Side-chain changes in an antibody against a Pedobacter protein

The target is a glyoxalase/fosfomycin resistance/dioxygenase domain-containing protein from Pedobacter: MNNYKDQHTTLPYLMLENAIEFIEFAKIVFNAETKSLNIASDNRTVLSAEIKVGHSMLLLSEAADKYGKAVGNFFIYVGDADETFQRAIFHGSFVVTEVADMDYGRCGGIQDPFGNTWWLTSTT

The starting antibody Fv, with heavy (H:) and light (L:) chains each numbered sequentially, is: VH: QVQLVQSGAEVKKPGASVKVSCKASGYTFTRYSMHWVRQAPGQGLEWMGYIVLINGQAKYNEKFKGKATMTSDTSASTAYMELSSLRSDDTAVYYCARRSLFSDTPEDYWGQGTTVTVSS VL: DIVMTQSPSTLSASVGDRVTITCKASQSISSYLAWYQQKPGKAPKLLISDATSLQSGVPSRFSGSGSGTEFTLTISSLQPDDFATYFCQQSYGEGYTFGQGTKLEIK

Modelled complex:
């Protein structure tokens, strides 16, 4: 918890169905790192998790009836938008917008299997 | 052991519909997508689409939109493909095949195939 | 859509021969390429993933090579069990298209 004093005051917090599988997806597609993980006794329900995606932190938990589902709509800088786009599609994502050249870089959009939208951008 | 067991052969008249099932066992069903592939007599393999089993969302080859409907029943570990408005050129063997969401391996296990014959 | 073109369509060979089958993509697919073997009346069997990675249980006489737009399946010393039809499949982008197949027949 002390890490938050030195970084950011607002962090995205996702409440996802199948949150444990989302963590696997983020590792495979975005090279995410798990920083903390608190799983229930069923070895499946994510009570809380912190993952690092690039230089940013995401908080998440399994969606519950009380709080419902809360997904993200993210703009993300990646090393190679074409490569990340293809990995996302290969791992079950759907195309929102094909990768194309824009004034600010190569950009495309995908929706992951968990309902999050990711707008991928690479500048080099 | 991983198995995909498909429903039996079907003989249909033009204009009818058919629903092919693919029952999975030996692995965690929702960690995969289920692909459907057809093979007309003496022809090659033709990819029809897939369903992502964790969320039930399907992607279709454009050729089969309106013809094929892919669904699943997670509690039964079963994927389905329904073909509507059958024509004689829908005669083929239809395969289901799994693909992991979490590995780089393509379709590593296939069902035995379901022969659908459409004749007057 | 990405079109996959195999050559040859039919290949006659003898036991012990070295054979090659090629697959050409209409655009670059990086290494997102698989090879399948299919025998009459049977489902396809995965041989090679990621262009070069041999599937567990597949004999080492099978090898894959290539990247981008051109890919090759090689059988270094043909065995009786290898007479079958071979398909490539791309998994780049939204579609998962197959090549038309190469039938490998006994000479």
């Amino acid at each position: 918890m002390n890490n938050y004093k030195d970084q950011h005051t607002t962090l995205p917090y996702l409440m996802l169905e199948n949150a444990i599988e989302f963590i696997e997806f983020a590792k495979i597609v975005f090279n995410a790192e798990t920083k903390s993980l608190n799983i229930a006794s069923d070895n499946r329900t994510v009570l809380s998790a912190e993952i690092k995606v690039g230089h940013s932190m995401l908080l998440l938990s399994e969606a519950a009836d009380k709080y419902g589902k809360a997904v993200g709509n993210f703009f993300i800088y990646v090393g190679d938008a074409d490569e990340t786009f293809q990995r996302a599609i290969f791992h079950g994502s759907f195309v929102v917008t094909e990768v194309a050249d824009m004034d600010y870089g190569r950009c495309g959009g995908i929706q992951d299997p968990f309902g999050n939208t990711w707008w991928l951008t690479s500048t080099t | 052991q991983v198995q995909l067991v498909q429903s039996g052969a079907e003989v249909k008249k033009p204009g009818a519909s058919v629903k092919v099932s693919c029952k999975a066992s030996g692995y965690t069903f929702t960690r995969y997508s289920m692909h459907w592939v057809r093979q007309a007599p003496g022809q090659g393999l033709e990819w029809m689409g897939y369903i992502v089993l964790i969320n039930g969302q399907a992607k279709y080859n454009e050729k089969f939109k309106g013809k094929a409907t892919m669904t699943s029943d997670t509690s039964a570990s079963t994927a389905y493909m329904e073909l509507s408005s059958l024509r004689s050129d829908d005669t083929a063997v239809y395969y289901c095949a799994r693909r992991s969401l979490f590995s780089d391996t393509p379709e590593d296990y296939w069902g035995q195939g379901t022969t659908v014959t459409v004749s007057s | 859509d990405i079109v996959m073109t195999q050559s040859p369509s039919t290949l006659s060979a003898s036991v012990g021969d070295r054979v090659t089958i090629t697959c050409k993509a209409s655009q670059s697919i990086s290494s997102y390429l698989a090879w399948y073997q299919q025998k009459p009346g049977k489902a396809p069997k995965l041989l090679i993933s990621d262009a070069t990675s041999l599937q567990s249980g597949v004999p080492s006489r099978f090898s894959g090579s290539g990247s981008g737009t051109e890919f090759t399946l090689t059988i270094s010393s043909l065995q009786p069990d290898d007479f079958a039809t071979y398909f490539c499949q791309q998994s780049y982008g939204e579609g998962y298209t197959f090549g038309q197949g190469t039938k490998l027949e006994i000479k």

All structures and effects described here are computed predictions, judged at the interface, and none is measured.

Trial 1 concerns H:I54F/L:S91R/L:G93V, and predicted binding worsens sharply. In the starting design, H:Ile54 lies against the target's Asn18, Glu21 and Phe114, L:Ser91 meets target Phe90, and the backbone of L:Gly93 hydrogen-bonds to target Gln86. The variant cannot be placed reliably on the target, so its contacts are unknown. Every substitution adds bulk, which suggests crowding, but none can be blamed individually. The starting design remains the running best.

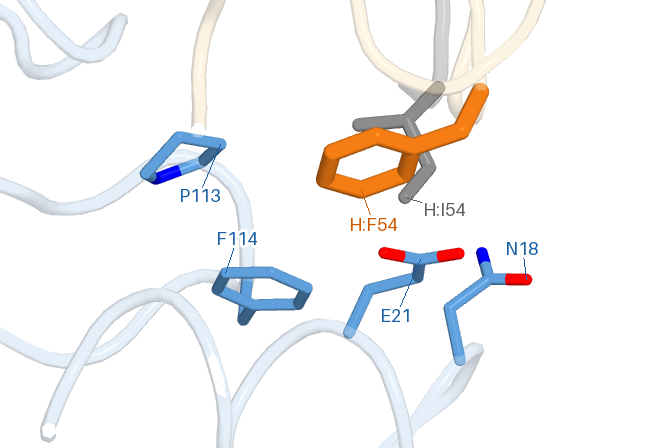
H:I54F is shown with target Asn18, Glu21, Pro113 and Phe114, with the old side chain gray, the new one orange and target residues blue, as in all close-ups. The close-ups each come from a single predicted structure, whose polar contacts are dashed; the text goes by what most predictions agree on, which may be fewer bonds.

In trial 2, the H:K59F/H:D104Q/L:G93T variant, taken as a whole, is predicted to bind far less tightly than the running best. Beforehand, H:Lys59 rests on target Phe94, while H:Asp104 forms a salt bridge with target Arg87 and a hydrogen bond with His91. Again no trustworthy pose emerges. Glutamine lacks the charge for that salt bridge, and threonine restricts a backbone that glycine leaves flexible, so either could contribute. The variant is dropped.

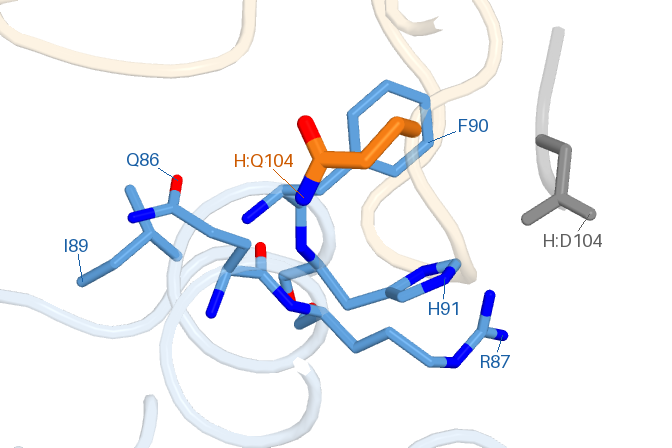
H:D104Q is shown with target Gln86, Arg87, Ile89, Phe90 and His91, the variant laid onto the earlier design's pose.

What H:K59R/H:S103T/L:G93R does in trial 3, basically, is reduce predicted binding severely. The heavy-chain substitutions are chemically mild, altering the lysine on target Phe94 and a serine that only grazes target Phe90 and His91. The variant's placement is too uncertain to yield contacts, and it is discarded. Trials 1 to 3 all replace L:Gly93, which hints that its loop needs glycine to meet target Gln86, although none isolates that change.

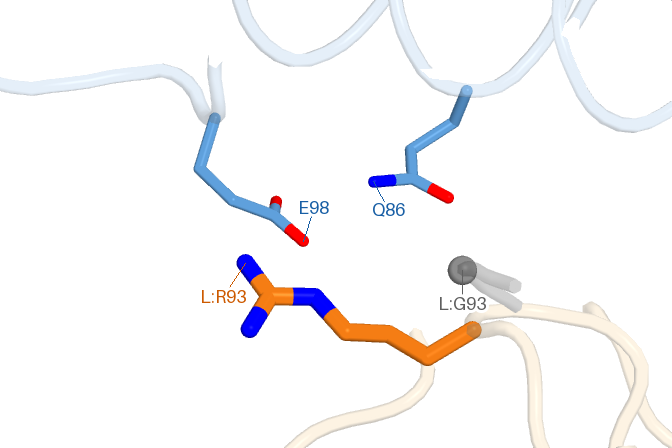
L:G93R is shown with target Gln86 and Glu98, the variant laid onto the earlier design's pose.

For binding to the target, H:Q57R in trial 4 is predicted to be beneficial. H:Gln57 lies against target Phe94, and arginine keeps that contact while adding a hydrogen bond to target Gln111. Its long stem seems suited to covering the ring while its polar tip reaches a further partner. Elsewhere, H:Tyr50 gains contact with target Phe94 and H:Arg99 with target Phe90, though H:Phe102 loses target Ile28. This variant becomes the running best.

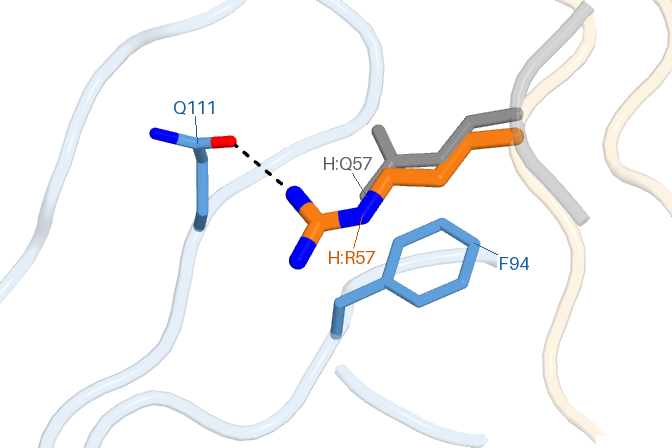
H:Q57R is shown with target Phe94 and Gln111.

Trial 5 turns to H:R57M, and modelled binding worsens greatly. Methionine still covers target Phe94, but the hydrogen bond to target Gln111 disappears, as does the contact between H:Arg99 and target Phe90. Glutamine, arginine and methionine all reach Phe94, so the likely advantage of arginine is its combination of length and hydrogen-bond donors. H:Arg57 stays.

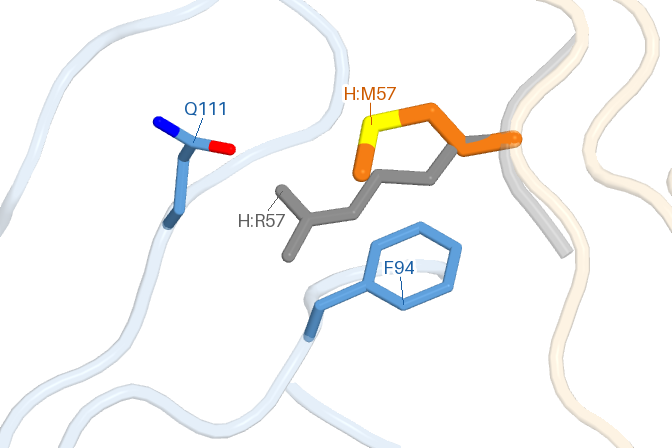
H:R57M is shown with target Phe94 and Gln111.

Taken alone, H:D104E in trial 6 gives a variant expected to bind about as tightly as the running best. Like aspartate, glutamate forms the salt bridge with target Arg87 and the hydrogen bond with His91, so this site appears to accept either length of acid. H:Phe102 regains target Ile28, and L:Glu94 no longer sits near the like charge of target Glu98, without a clear net benefit. H:Asp104 is retained.

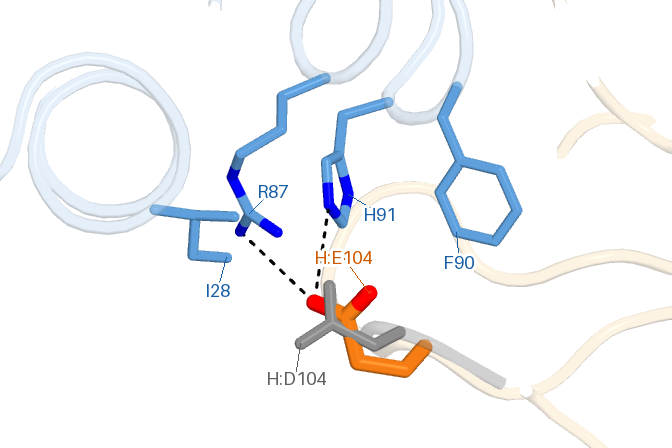
H:D104E is shown with target Ile28, Arg87, Phe90 and His91.

What H:D104E/L:E94Q/L:Y96R does in trial 7 is leave predicted binding much as it was. L:Glu94 touches target Val95 but lies near the negative Glu98. Neutral L:Gln94 nestles against target Ile89, Phe94 and Val95 and hydrogen-bonds to the Val95 backbone. However, H:Glu104 here keeps target His91 while losing the Arg87 salt bridge, and H:Tyr50 leaves target Phe94. L:Tyr96 only brushes target Ile89 and Phe90, and its replacement finds no lasting partner. Gains and losses may cancel, and the running best is unchanged.

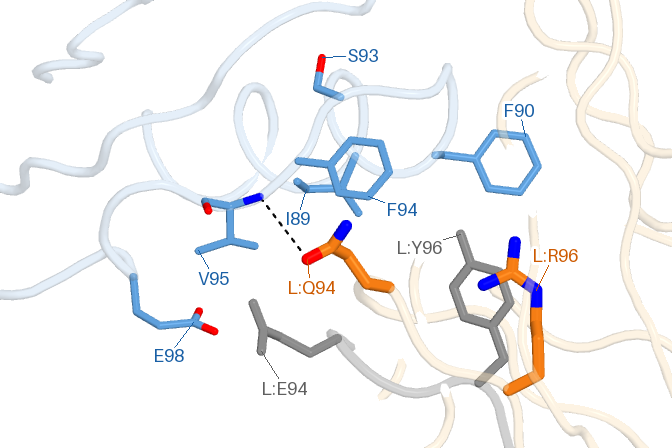
L:E94Q and L:Y96R are shown with target Ile89, Phe90, Ser93, Phe94, Val95 and Glu98.

For modelled binding, H:S103E in trial 8 is highly detrimental. In the running best, the backbone of H:Ser103 hydrogen-bonds to target His91. Glutamate makes no consistent contact, and the antibody shifts on the target. A longer, charged side chain may be hard to accommodate in this part of the loop, and the serine is kept.

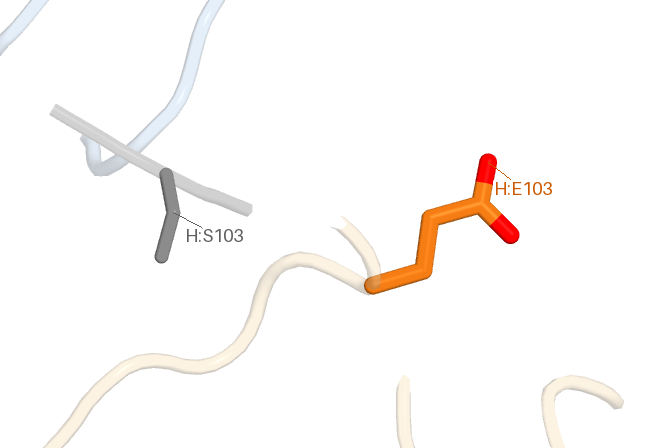
H:S103E is shown with the old binder laid onto the new pose and no target residue close enough to draw.

Trial 9 examines H:R99H/L:E94Q/L:G95T, and predicted binding improves. H:His99 rests on target Phe90 as the arginine did, and neither glycine nor threonine at L:95 engages the target steadily. L:Gln94 keeps the contact with target Val95 and hydrogen-bonds to Glu98, where previously acid faced acid. Turning repulsion into a hydrogen bond is a plausible source of the gain, but the trial does not separate the substitutions. All three join the running best.

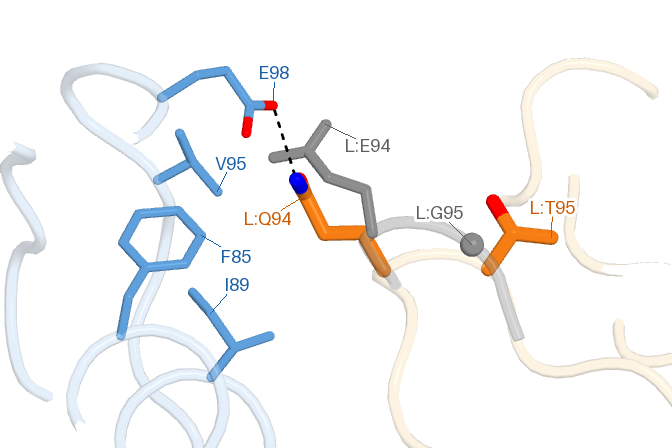
L:E94Q and L:G95T are shown with target Phe85, Ile89, Val95 and Glu98.

Taken together, H:V52L/H:I54V/H:F102T in trial 10 yields a variant predicted to bind far less tightly than the running best. The antibody adopts a different pose. H:52 moves from target Gly92 and Phe94 to Asp82 and Glu83, and H:54 from target Asn18, Glu21, Pro113 and Phe114 to Gln86. Whereas H:Phe102 covers target Glu21, Glu24 and Phe25, threonine sits on target Phe90 with a backbone hydrogen bond to His91. Shrinking hydrophobic side chains may remove anchors for the original pose, though the individual effects are unknown. The set is rejected.

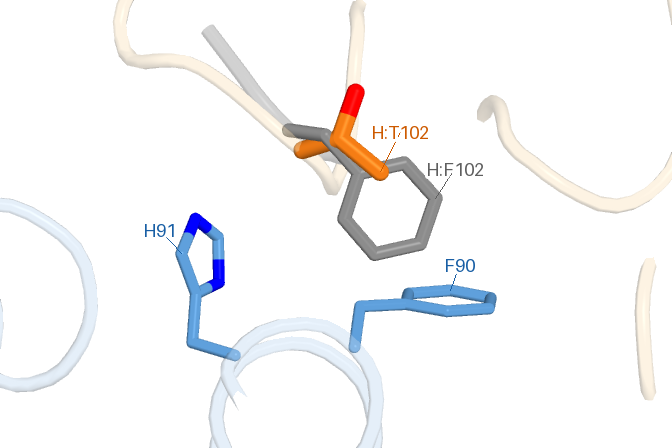
H:F102T is shown with target Phe90 and His91, the old binder laid onto the new pose.

What H:N55S/H:S103G/L:Y32T does in trial 11 is cut computed binding steeply. H:Asn55 hydrogen-bonds to the backbone of target Pro113, which serine scarcely reaches. L:Tyr32 lies against target Phe90, whereas threonine only skims that ring and Gln86. H:103 remains marginal to the interface. H:Asp104 also loses its hydrogen bond to target His91, and new contacts of H:Lys59 with target Phe94 and H:Phe102 with target Ile28 do not compensate. The smaller side chains probably fall short of their partners, and none is adopted.

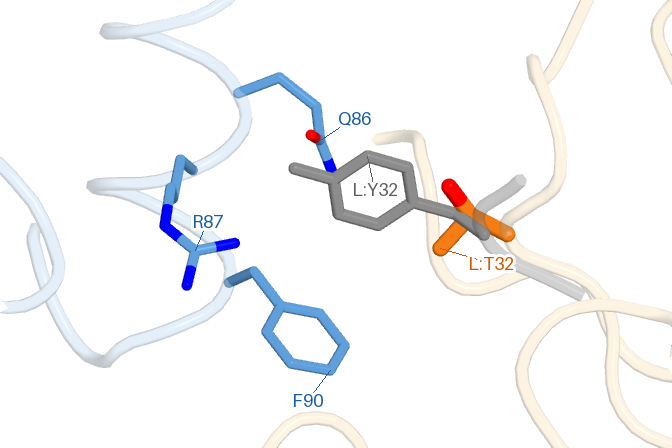
L:Y32T is shown with target Gln86, Arg87 and Phe90.

For binding to the target, L:Y96R in trial 12 is computed to be beneficial. Tyrosine and arginine both make only glancing contact with target Phe90, so their own contacts do not explain the result. The effect may be indirect: H:Lys59, H:Leu101 and H:Phe102 gain packing against target Phe94, His91 and Ile28, respectively, although L:Gln94 loses its hydrogen bond to target Glu98. The same substitution belongs to the neutral set in trial 7, a reminder that a combination's outcome need not describe each member. L:Arg96 enters the running best.

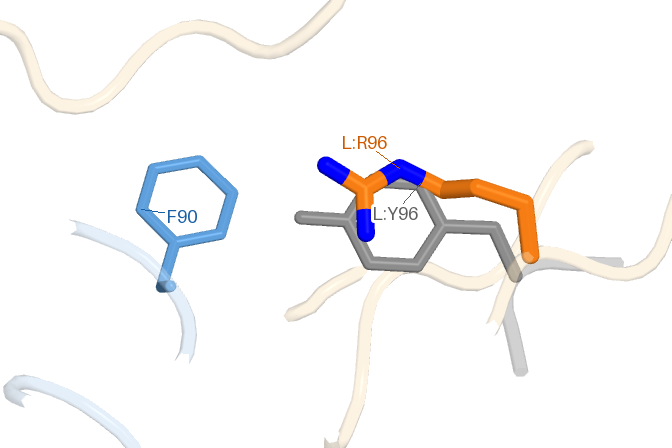
L:Y96R is shown with target Phe90.

In trial 13 it is H:N55D that is tested, and predicted binding holds about level. Aspartate still touches target Pro113 but loses the hydrogen bond to its backbone, presumably because it lacks the donor group of asparagine. Meanwhile H:Arg57 gains hydrogen bonds to the backbone of target Gln111 and Asp112, which may offset the loss. The running best keeps H:Asn55.

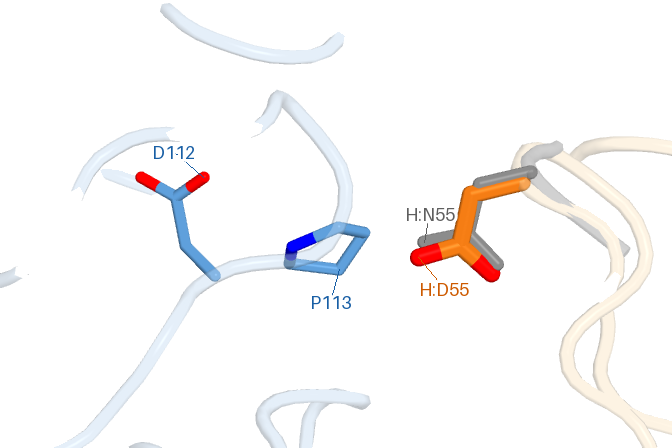
H:N55D is shown with target Asp112 and Pro113.

On its own, H:S103R in trial 14 makes a variant expected to bind much less tightly than the running best. The serine lightly touches target Phe90 and His91, while arginine settles on no target residue. H:Tyr50 and H:Lys59 also lose target Phe94, and H:Leu101 loses its packing with target His91. Since glutamate fares badly here too, size is a likelier cause than the sign of the charge. H:Ser103 stays.

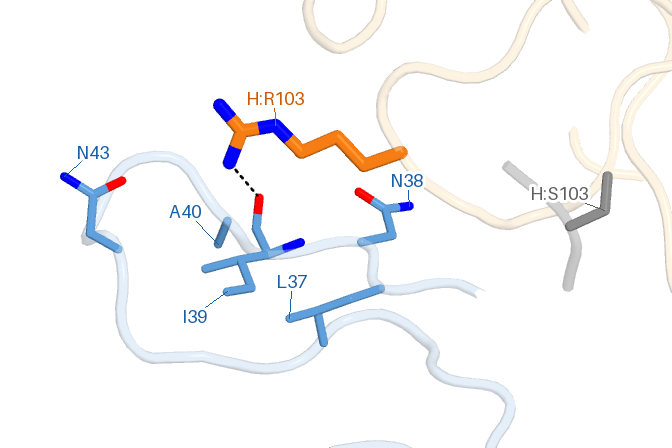
H:S103R is shown with target Leu37, Asn38, Ile39, Ala40 and Asn43, the old binder laid onto the new pose.

What H:F102H does in trial 15, basically, is reduce predicted binding. H:Phe102 spans the target's helical residues Glu21, Glu24, Phe25 and Ile28. Histidine stays against Glu21 and hydrogen-bonds to Glu24, but gives up Phe25 and Ile28. The new polar contact apparently does not repay the lost hydrophobic packing, and phenylalanine is retained.

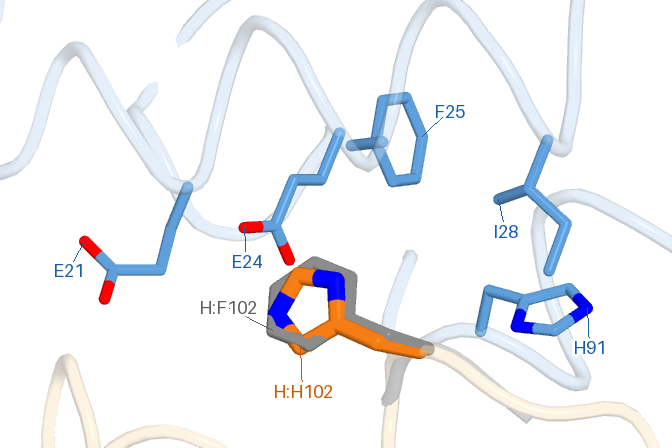
H:F102H is shown with target Glu21, Glu24, Phe25, Ile28 and His91.

For modelled binding, H:L101I in trial 16 is essentially neutral. Both isomers lie against target His91 and hydrogen-bond to it through their backbone. Isoleucine also reaches target Gly92 and Pro113, but this wider contact brings no clear advantage, perhaps because the shared hold on His91 matters more. H:Leu101 stays.

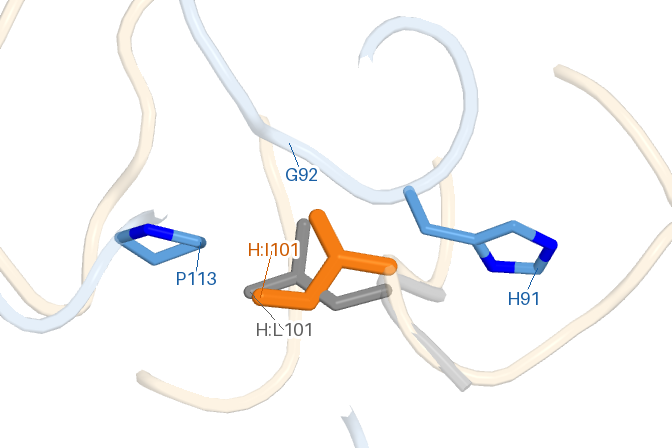
H:L101I is shown with target His91, Gly92 and Pro113.

The best design overall comes from trial 12 and carries H:Q57R/H:R99H/L:E94Q/L:G95T/L:Y96R. It is predicted to bind far better than the starting design, and its interface is modelled with confidence.

Its sequence is: VH: QVQLVQSGAEVKKPGASVKVSCKASGYTFTRYSMHWVRQAPGQGLEWMGYIVLINGRAKYNEKFKGKATMTSDTSASTAYMELSSLRSDDTAVYYCARHSLFSDTPEDYWGQGTTVTVSS VL: DIVMTQSPSTLSASVGDRVTITCKASQSISSYLAWYQQKPGKAPKLLISDATSLQSGVPSRFSGSGSGTEFTLTISSLQPDDFATYFCQQSYGQTRTFGQGTKLEIK

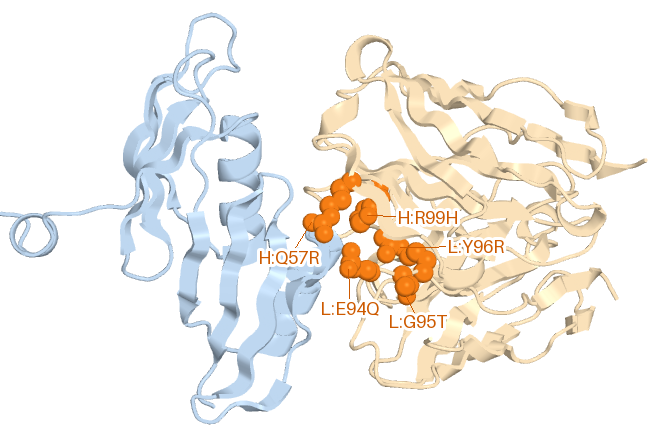
The whole final complex is shown with the target pale blue, the binder pale orange and the side chains that differ from the start as orange spheres.

The predictions favor a binder that covers the target's aromatic residues and places polar partners around them. Target Phe94 is met by H:Tyr50, H:Val52, H:Arg57, H:Lys59 and L:Gln94, and target Phe90 by H:His99, H:Pro106, L:Tyr32 and L:Ser91. Single substitutions give the firmest guidance: a long hydrogen-bond donor at H:57 to reach target Gln111, a nonpolar ring at H:102 for target Phe25 and Ile28, and arginine at L:96, whose benefit seems indirect. Either acid serves at H:104 beside target Arg87 and His91, as does leucine or isoleucine at H:101, and asparagine or aspartate at H:55.

More tentatively, since the evidence comes from combinations, the predictions favor neutral glutamine at L:94 near target Val95 and Glu98, and keeping L:Gly93, L:Tyr32 and H:Ile54. The salt bridge from H:Arg31 to target Glu24 is present in both the starting and best designs but is untested. The predictions disfavor removing the polar tip at H:57, making H:102 more polar, shortening several contact residues at once, and placing a long, charged side chain at H:103, even though the serine there hardly meets the target.